User: The target is an XRE-family HTH domain DNA-binding transcriptional regulator from Eubacteriales.

Target sequence: MGFPERLVELRTRHGMTQKELAEKLGVSRGTIGMYEIGQRDPDTETIIKLTKIFNVSADYLMGLSDIPNPYKDTTNDSSSNADNEIKPDDNEEYFTISELIAFIKEKRKKKEGK

Starting antibody Fv, numbered sequentially along each chain: VH: EVQLVESGGGLVKPGGSLKLSCTASGFTFNDDIMSWVRQTPEKRLEWVAFIDLALGDSYYPDTVKGRFTISRDNAENTLYLQMSSLKSEDTAIYYCARDSEPGLDYWGLGTTLTVSS VL: DIQMTQSPSSLSASLGGRVTITCKASQDLYNRLAWYQHKPGKGPRLLIHYASKLQPGIPSRFSGSGSGRDYSFSISNLEPEDVATYYCLQNARGYSFGAGTKLELK

Predicted starting complex, target first:
Amino acid sequence: MGFPERLVELRTRHGMTQKELAEKLGVSRGTIGMYEIGQRDPDTETIIKLTKIFNVSADYLMGLSDIPNPYKDTTNDSSSNADNEIKPDDNEEYFTISELIAFIKEKRKKKEGK
Amino acid sequence: EVQLVESGGGLVKPGGSLKLSCTASGFTFNDDIMSWVRQTPEKRLEWVAFIDLALGDSYYPDTVKGRFTISRDNAENTLYLQMSSLKSEDTAIYYCARDSEPGLDYWGLGTTLTVSS
Amino acid sequence: DIQMTQSPSSLSASLGGRVTITCKASQDLYNRLAWYQHKPGKGPRLLIHYASKLQPGIPSRFSGSGSGRDYSFSISNLEPEDVATYYCLQNARGYSFGAGTKLELK
Repeated sequence: MGFPERLVELRTRHGMTQKELAEKLGVSRGTIGMYEIGQRDPDTETIIKLTKIFNVSADYLMGLSDIPNPYKDTTNDSSSNADNEIKPDDNEEYFTISELIAFIKEKRKKKEGK
Repeated sequence: EVQLVESGGGLVKPGGSLKLSCTASGFTFNDDIMSWVRQTPEKRLEWVAFIDLALGDSYYPDTVKGRFTISRDNAENTLYLQMSSLKSEDTAIYYCARDSEPGLDYWGLGTTLTVSS
Repeated sequence: DIQMTQSPSSLSASLGGRVTITCKASQDLYNRLAWYQHKPGKGPRLLIHYASKLQPGIPSRFSGSGSGRDYSFSISNLEPEDVATYYCLQNARGYSFGAGTKLELK
């Protein structure tokens, strides 16, 4: 399960149309459509906006985790990651390992593909 | 009422070229995905191109990449398919289709391309 | 590319009956599967999207189900206007269609 499937799942669970999500992101409805059929990859800025809109980690959004927000330990205690969280949560933006990997992959794509 | 009307089909020899048109009415031609889908003589449906109307980005399967070009004129509500280096396997009915969520929800009636010696 | 295997290729059934058509994908679609009706001289008509969601205006005698790689489409209480060819479409990675199922009344 990757980003296209997670985007569809999150958008529909929140009761949004593609047009409504497009308005929140400042893009065309067609851009959301292209994301959801796996034909266009989002850039880092779009990933960050989506994590805030849906309140999920980039790991979840990219399909690298099944835990929507591993740093949200006030919901239930089903995740041992919440007990072992080392990163300070001081309201500064931070990236999970998956967010950093996605960023690195995007930079590598720009260097290798034209 | 949404309507899509294809035109420009015909008989072409192998190696030839042809441009199809699709005129849209009943919606604003500005931010949907539009596509060309063909039905082969064997009754198989195959996508051949789609385009983001807003950005103009276009996509093709390997079978037509480099030979077919999808384009649009948003002011004229018209979608195009420029086909070149045509082969006998390109013989089909070509449909214009709109993807406006939840997918390819509106289709035209089709225009027929025959590629034959 | 995602390969779609649709079966059967044709079927014949009585008025008022029920038919079921299946599509199997080469990989998980996560419910990104649609069903179309196609009649000669017309464009395909979208009936069902996201595996099971009926399009507005489509009668409830049409239904879809499934998950993962395996999806089914059923028509109950068959009517004469249901004579058509039916296709599945995956839209999880681009677009891929099943080969089609021709439905006839006996």

Advisor: All structures and outcomes here are computed predictions, with no experimental check.

User: Does the heavy-chain Pro102Ile mutant retain, exceed or fall short of the starting design's binding?

Advisor: It is predicted to exceed it, and becomes the parent sequence. Neither residue makes a steady target contact from this CDR-H3 position, and two contacts disappear elsewhere, so the contacts don't explain the gain.

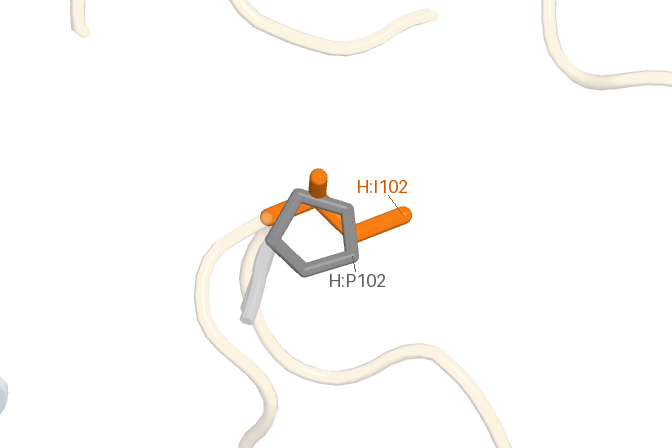
Heavy-chain Pro102Ile, with the old side chain gray and the new one orange; target residues, blue in other close-ups, are too distant to appear. The close-ups each come from a single predicted structure, whose polar contacts are dashed; some don't hold up in repeat predictions, and the text doesn't count them.

User: Does heavy-chain Ile33Ser with Ser100Gly improve recognition of the target?

Advisor: No, predicted recognition is about the same, and the parent sequence stays. In CDR-H1, Ile33 lies against the target's Gly30, Gly33 and Met34, whereas serine hydrogen-bonds to target Arg29, perhaps an even trade. Position 100 in CDR-H3 only grazes the target either way.

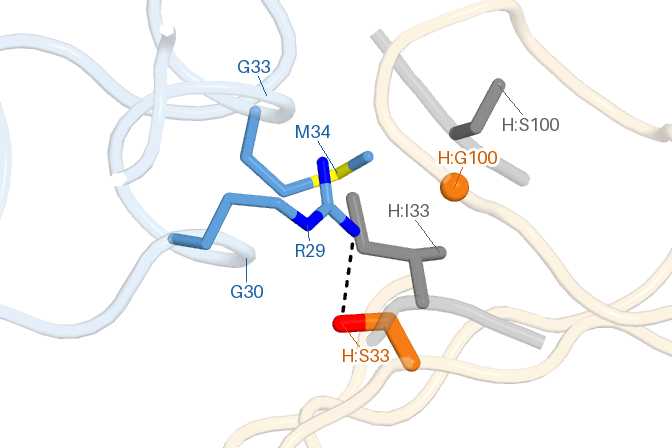
Heavy-chain Ile33Ser and Ser100Gly with target Arg29, Gly30, Gly33 and Met34.

User: What verdict would you give heavy-chain Ser100Gly alone?

Advisor: Neutral; predicted binding is flat, so it isn't kept. Serine brushes target Gln18 and Arg29, and glycine only Arg29. A few contacts shift elsewhere, but the serine side chain seems dispensable.

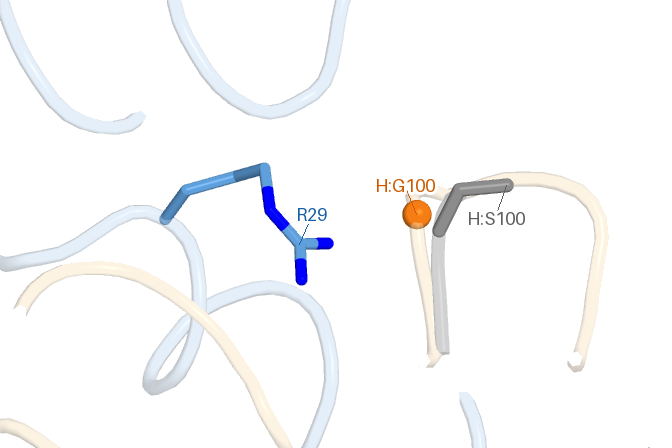
Heavy-chain Ser100Gly beside target Arg29.

User: Does binding survive heavy-chain Asp32Glu with Glu101Lys intact?

Advisor: No, it is predicted to weaken sharply, and both are dropped. In the parent sequence, Asp32 in CDR-H1 forms a salt bridge with target Arg29. Glu101 in CDR-H3 forms another with target Arg11 and hydrogen-bonds to the Gln18 backbone. The mutant cannot be placed reliably, so its contacts are unknown. Repulsion between lysine and Arg11 is plausible, though neither mutation is tested alone.

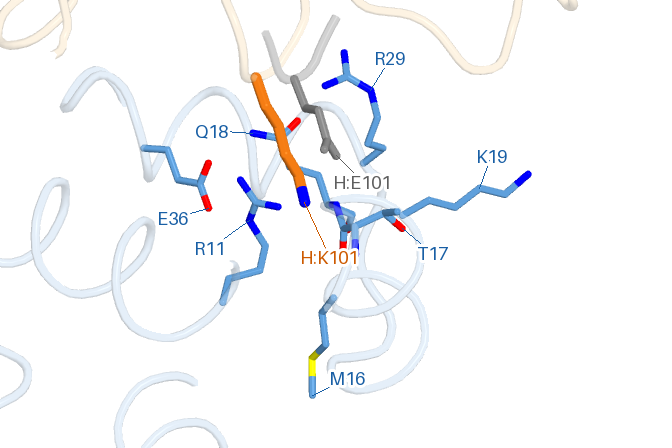
Heavy-chain Glu101Lys laid onto the parent sequence's pose, near target Arg11, Thr17 and Gln18.

User: Would heavy-chain Ile33Ser with Leu53Glu be a gain or a loss?

Advisor: A predicted gain, and both enter the parent sequence. Leu53 in CDR-H2 has no steady contact, while glutamate accepts hydrogen bonds from the backbone of target Arg29 and Gly30. Ser33 again exchanges packing for a hydrogen bond to Arg29, which loses its salt bridge with heavy-chain Asp32. Arg29 and Gly30 begin a helix, where exposed backbone NH groups suit a carboxylate. That may explain the gain, but this mutant doesn't separate the two mutations.

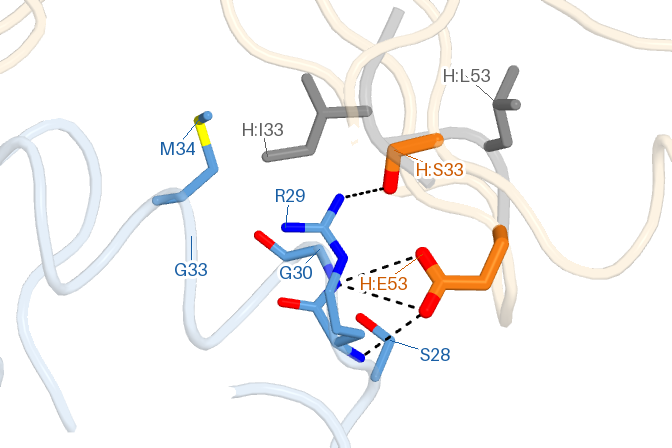
Heavy-chain Ile33Ser and Leu53Glu with target Ser28, Arg29, Gly30 and Met34.

User: Does heavy-chain Phe50Leu match, exceed or fall short of the parent sequence?

Advisor: Its predicted binding falls far short, so phenylalanine stays. This CDR-H2 ring rests on target Gly30 and Met34. Leucine reaches only Met34, and heavy-chain Trp47 also loses contact with target Gln39. Glycine leaves the helix backbone exposed, and a broad, flat ring probably covers it better than a branched side chain.

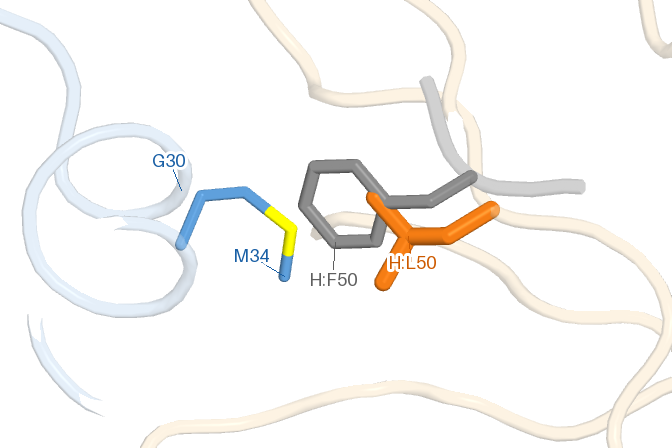
Heavy-chain Phe50Leu with target Gly30 and Met34.

User: Does light-chain Asn91Leu confer better recognition?

Advisor: No, modelled recognition is essentially unaffected, and it isn't adopted. Both side chains skim target Glu36 and Ile37 from CDR-L3, probably too lightly for their polarity to matter.

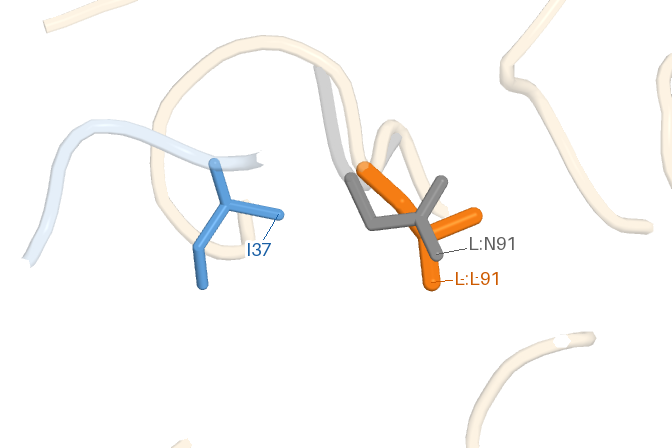
Light-chain Asn91Leu beside target Ile37.

User: What is your verdict on heavy-chain Ser100Trp with light-chain Ala92Ile?

Advisor: Unfavourable; predicted binding drops steeply, and the parent sequence stands. Trp100, like serine, only grazes target Arg29. In CDR-L3, Ala92 lightly touches target Glu5, Glu36 and Ile37, and isoleucine only Glu36. Next door, light-chain Arg93 loses its packing against target Pro4 and its salt bridge with Glu5. Added bulk at either site may displace the surrounding contacts.

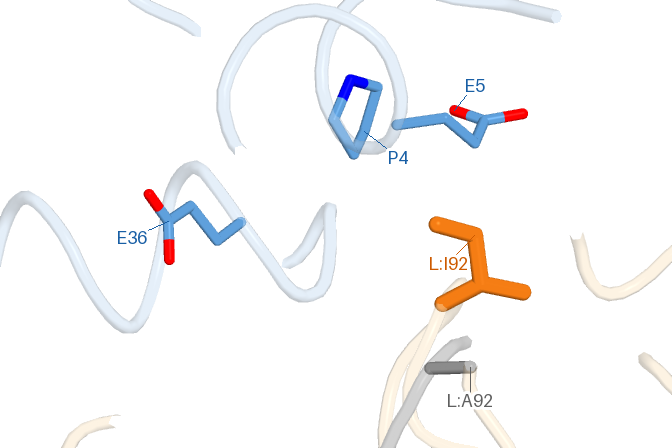
Light-chain Ala92Ile with target Pro4, Glu5 and Glu36.

User: Does binding survive heavy-chain Phe50Trp with Ala54Lys?

Advisor: Yes, and it is predicted to improve, so both CDR-H2 mutations join the parent sequence. Trp50 keeps the ring contacts with target Gly30 and Met34, and Lys54 settles against target Ser28, which alanine hardly reaches. Heavy-chain framework residue Trp47 gains contacts with target Met34 and Ile37, while target Arg40 swaps its contacts with heavy-chain Tyr59 for a hydrogen bond to the heavy-chain Ser58 backbone. Fuller packing may be the reason, though neither mutation can take sole credit.

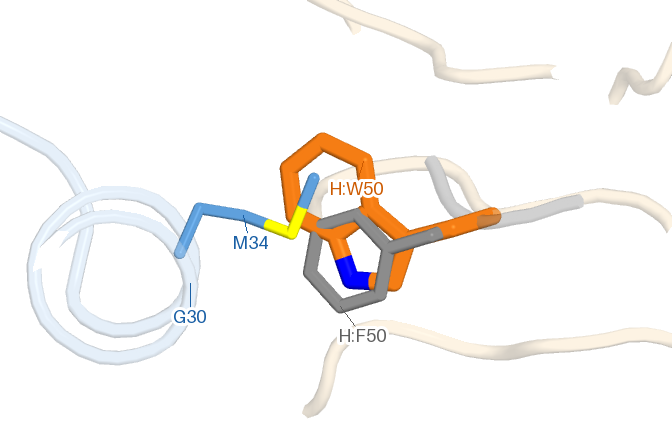
Heavy-chain Phe50Trp with target Gly30 and Met34.

User: Would heavy-chain Asp31Gly with Glu53Ile be a gain or a loss?

Advisor: A large predicted loss, so neither is kept. Asp31 in CDR-H1 only brushes target Lys19, and glycine makes no steady contact. Isoleucine cannot replace Glu53's hydrogen bonds to the target backbone, and the new packing by heavy-chain Trp47 and Lys54 disappears too. The missing hydrogen bonds are a likely cause, but glycine could also loosen its loop.

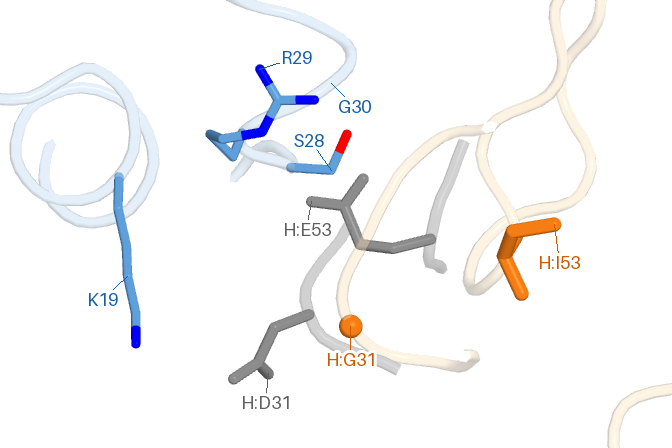
Heavy-chain Glu53Ile and Asp31Gly with target Lys19, Ser28, Arg29 and Gly30.

User: Does heavy-chain Glu53Leu alone retain, exceed or fall short of the parent sequence's binding?

Advisor: It is predicted to fall short, so Glu53 stays. Restoring leucine removes the hydrogen bonds to target Arg29 and Gly30. Heavy-chain Asp32 regains its salt bridge with Arg29, apparently without making up the difference. This reversal isolates glutamate's contribution and supports the idea that it caps the target helix.

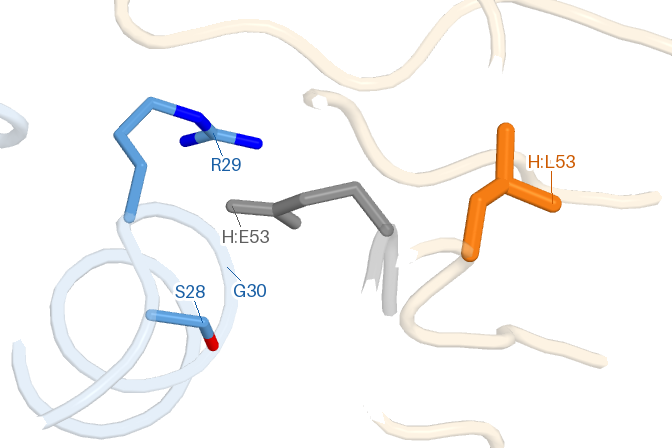
Heavy-chain Glu53Leu with target Ser28, Arg29 and Gly30.

User: Does heavy-chain Ser58Arg improve recognition?

Advisor: No, computed recognition stays level, and serine remains. Either residue at this CDR-H2 position hydrogen-bonds to target Arg40 through its own backbone, which probably explains why the swap matters little.

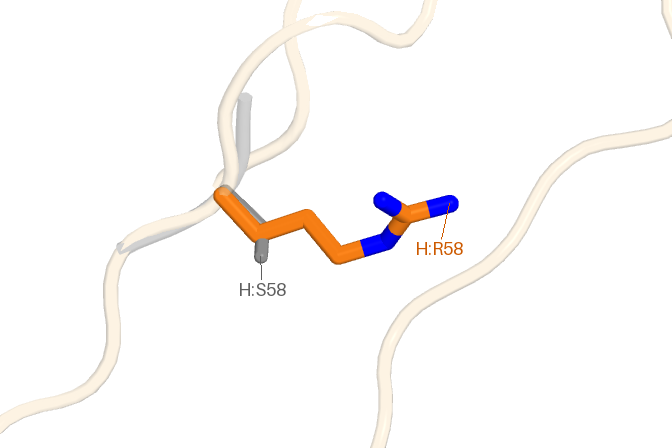
Heavy-chain Ser58Arg, with no target residue near enough to draw.

User: What verdict would you give heavy-chain Asp57Glu with light-chain Ala92Tyr?

Advisor: Unfavourable; predicted binding is far weaker, and both are discarded. Glu57 in CDR-H2 preserves the salt bridge with target Arg40 and adds a hydrogen bond to Thr31. Tyr92 replaces alanine's faint contacts with a hydrogen bond to the target's Gly2 backbone. However, heavy-chain Trp47 loses target Met34 and Ile37, and heavy-chain Ser58 loses Arg40. One or both longer side chains may shift the fit at a cost the new bonds don't repay.

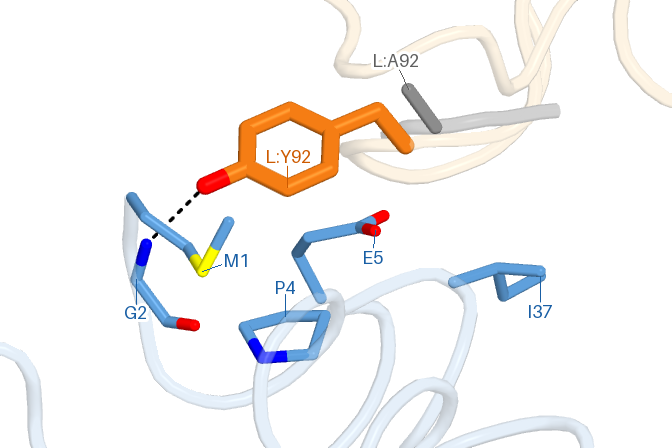
Light-chain Ala92Tyr with target Met1, Gly2, Pro4, Glu5 and Ile37.

User: Does binding survive heavy-chain Ser33Tyr intact?

Advisor: No, it is expected to weaken greatly, so Ser33 stays. Serine hydrogen-bonds to target Arg29, while the mutant has no reliable bound arrangement to inspect. Since both isoleucine and serine fit here, tyrosine may simply be too large.

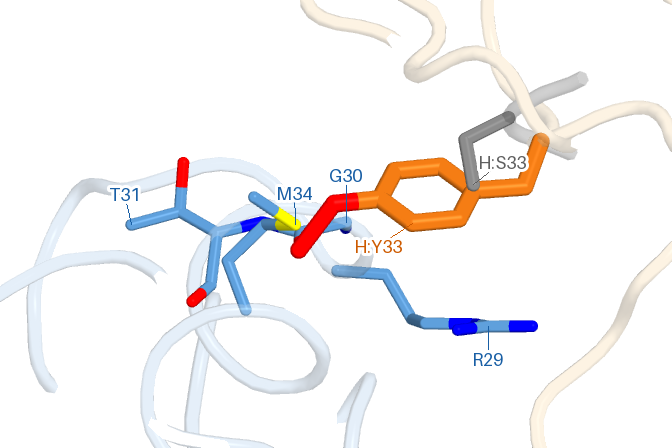
Heavy-chain Ser33Tyr with target Arg29, Gly30, Thr31 and Met34.

User: Would light-chain Tyr30Pro with Arg32Tyr be a gain or a loss?

Advisor: A heavy predicted loss, and the parent sequence is unchanged. In CDR-L1, Tyr30 lies against target Met1 and Glu5 and hydrogen-bonds to the Met1 backbone, while Arg32 bonds to the target's Glu36 backbone. The mutant's placement is too uncertain to assign contacts. Proline lacks tyrosine's aromatic ring and hydroxyl, and tyrosine may not reproduce arginine's bond, so either could be responsible.

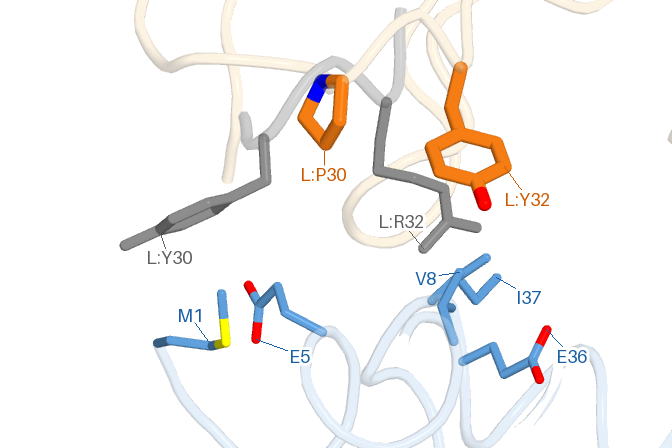
Light-chain Arg32Tyr and Tyr30Pro with target Met1, Glu5, Val8 and Glu36.

User: Which design is best overall?

Advisor: The one carrying heavy-chain Ile33Ser, Phe50Trp, Leu53Glu, Ala54Lys and Pro102Ile, with the light chain unchanged. It is predicted to bind far better than the starting design, with a confidently modelled interface.

Final sequence: VH: EVQLVESGGGLVKPGGSLKLSCTASGFTFNDDSMSWVRQTPEKRLEWVAWIDEKLGDSYYPDTVKGRFTISRDNAENTLYLQMSSLKSEDTAIYYCARDSEIGLDYWGLGTTLTVSS VL: DIQMTQSPSSLSASLGGRVTITCKASQDLYNRLAWYQHKPGKGPRLLIHYASKLQPGIPSRFSGSGSGRDYSFSISNLEPEDVATYYCLQNARGYSFGAGTKLELK

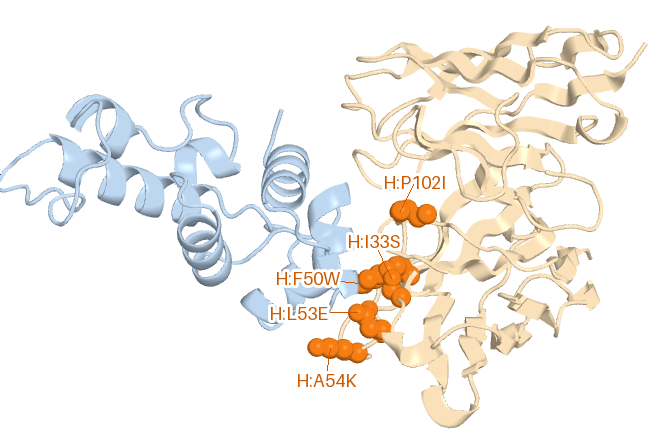
The final complex, with the target pale blue, the binder pale orange and side chains that differ from the start as orange spheres.

User: What does this target want from a binder?

Advisor: The predictions favour aromatic cover over target Gly30, Met34, Ile37 and Gln39, supplied by heavy-chain Trp47, Trp50 and Tyr59. Beside it, they favour glutamate at heavy-chain 53 for the helix's exposed backbone, and a modest side chain such as serine at heavy-chain 33. Heavy-chain Lys54 is supported only alongside Trp50, and Ile102 helps without a steady contact.

Around that core, the best model pairs heavy-chain Glu101 with target Arg11, heavy-chain Asp57 with target Arg40, and light-chain Arg93 with target Glu5. Light-chain Tyr30 and Arg32 hydrogen-bond to the target backbone.

In the heavy chain, the predictions argue against leucine at 50, aliphatic residues at 53 and tyrosine at 33. With less certainty, because the mutations come in pairs, they also discourage reversing the charge at heavy-chain 101, enlarging light-chain Ala92, and replacing light-chain Tyr30 and Arg32.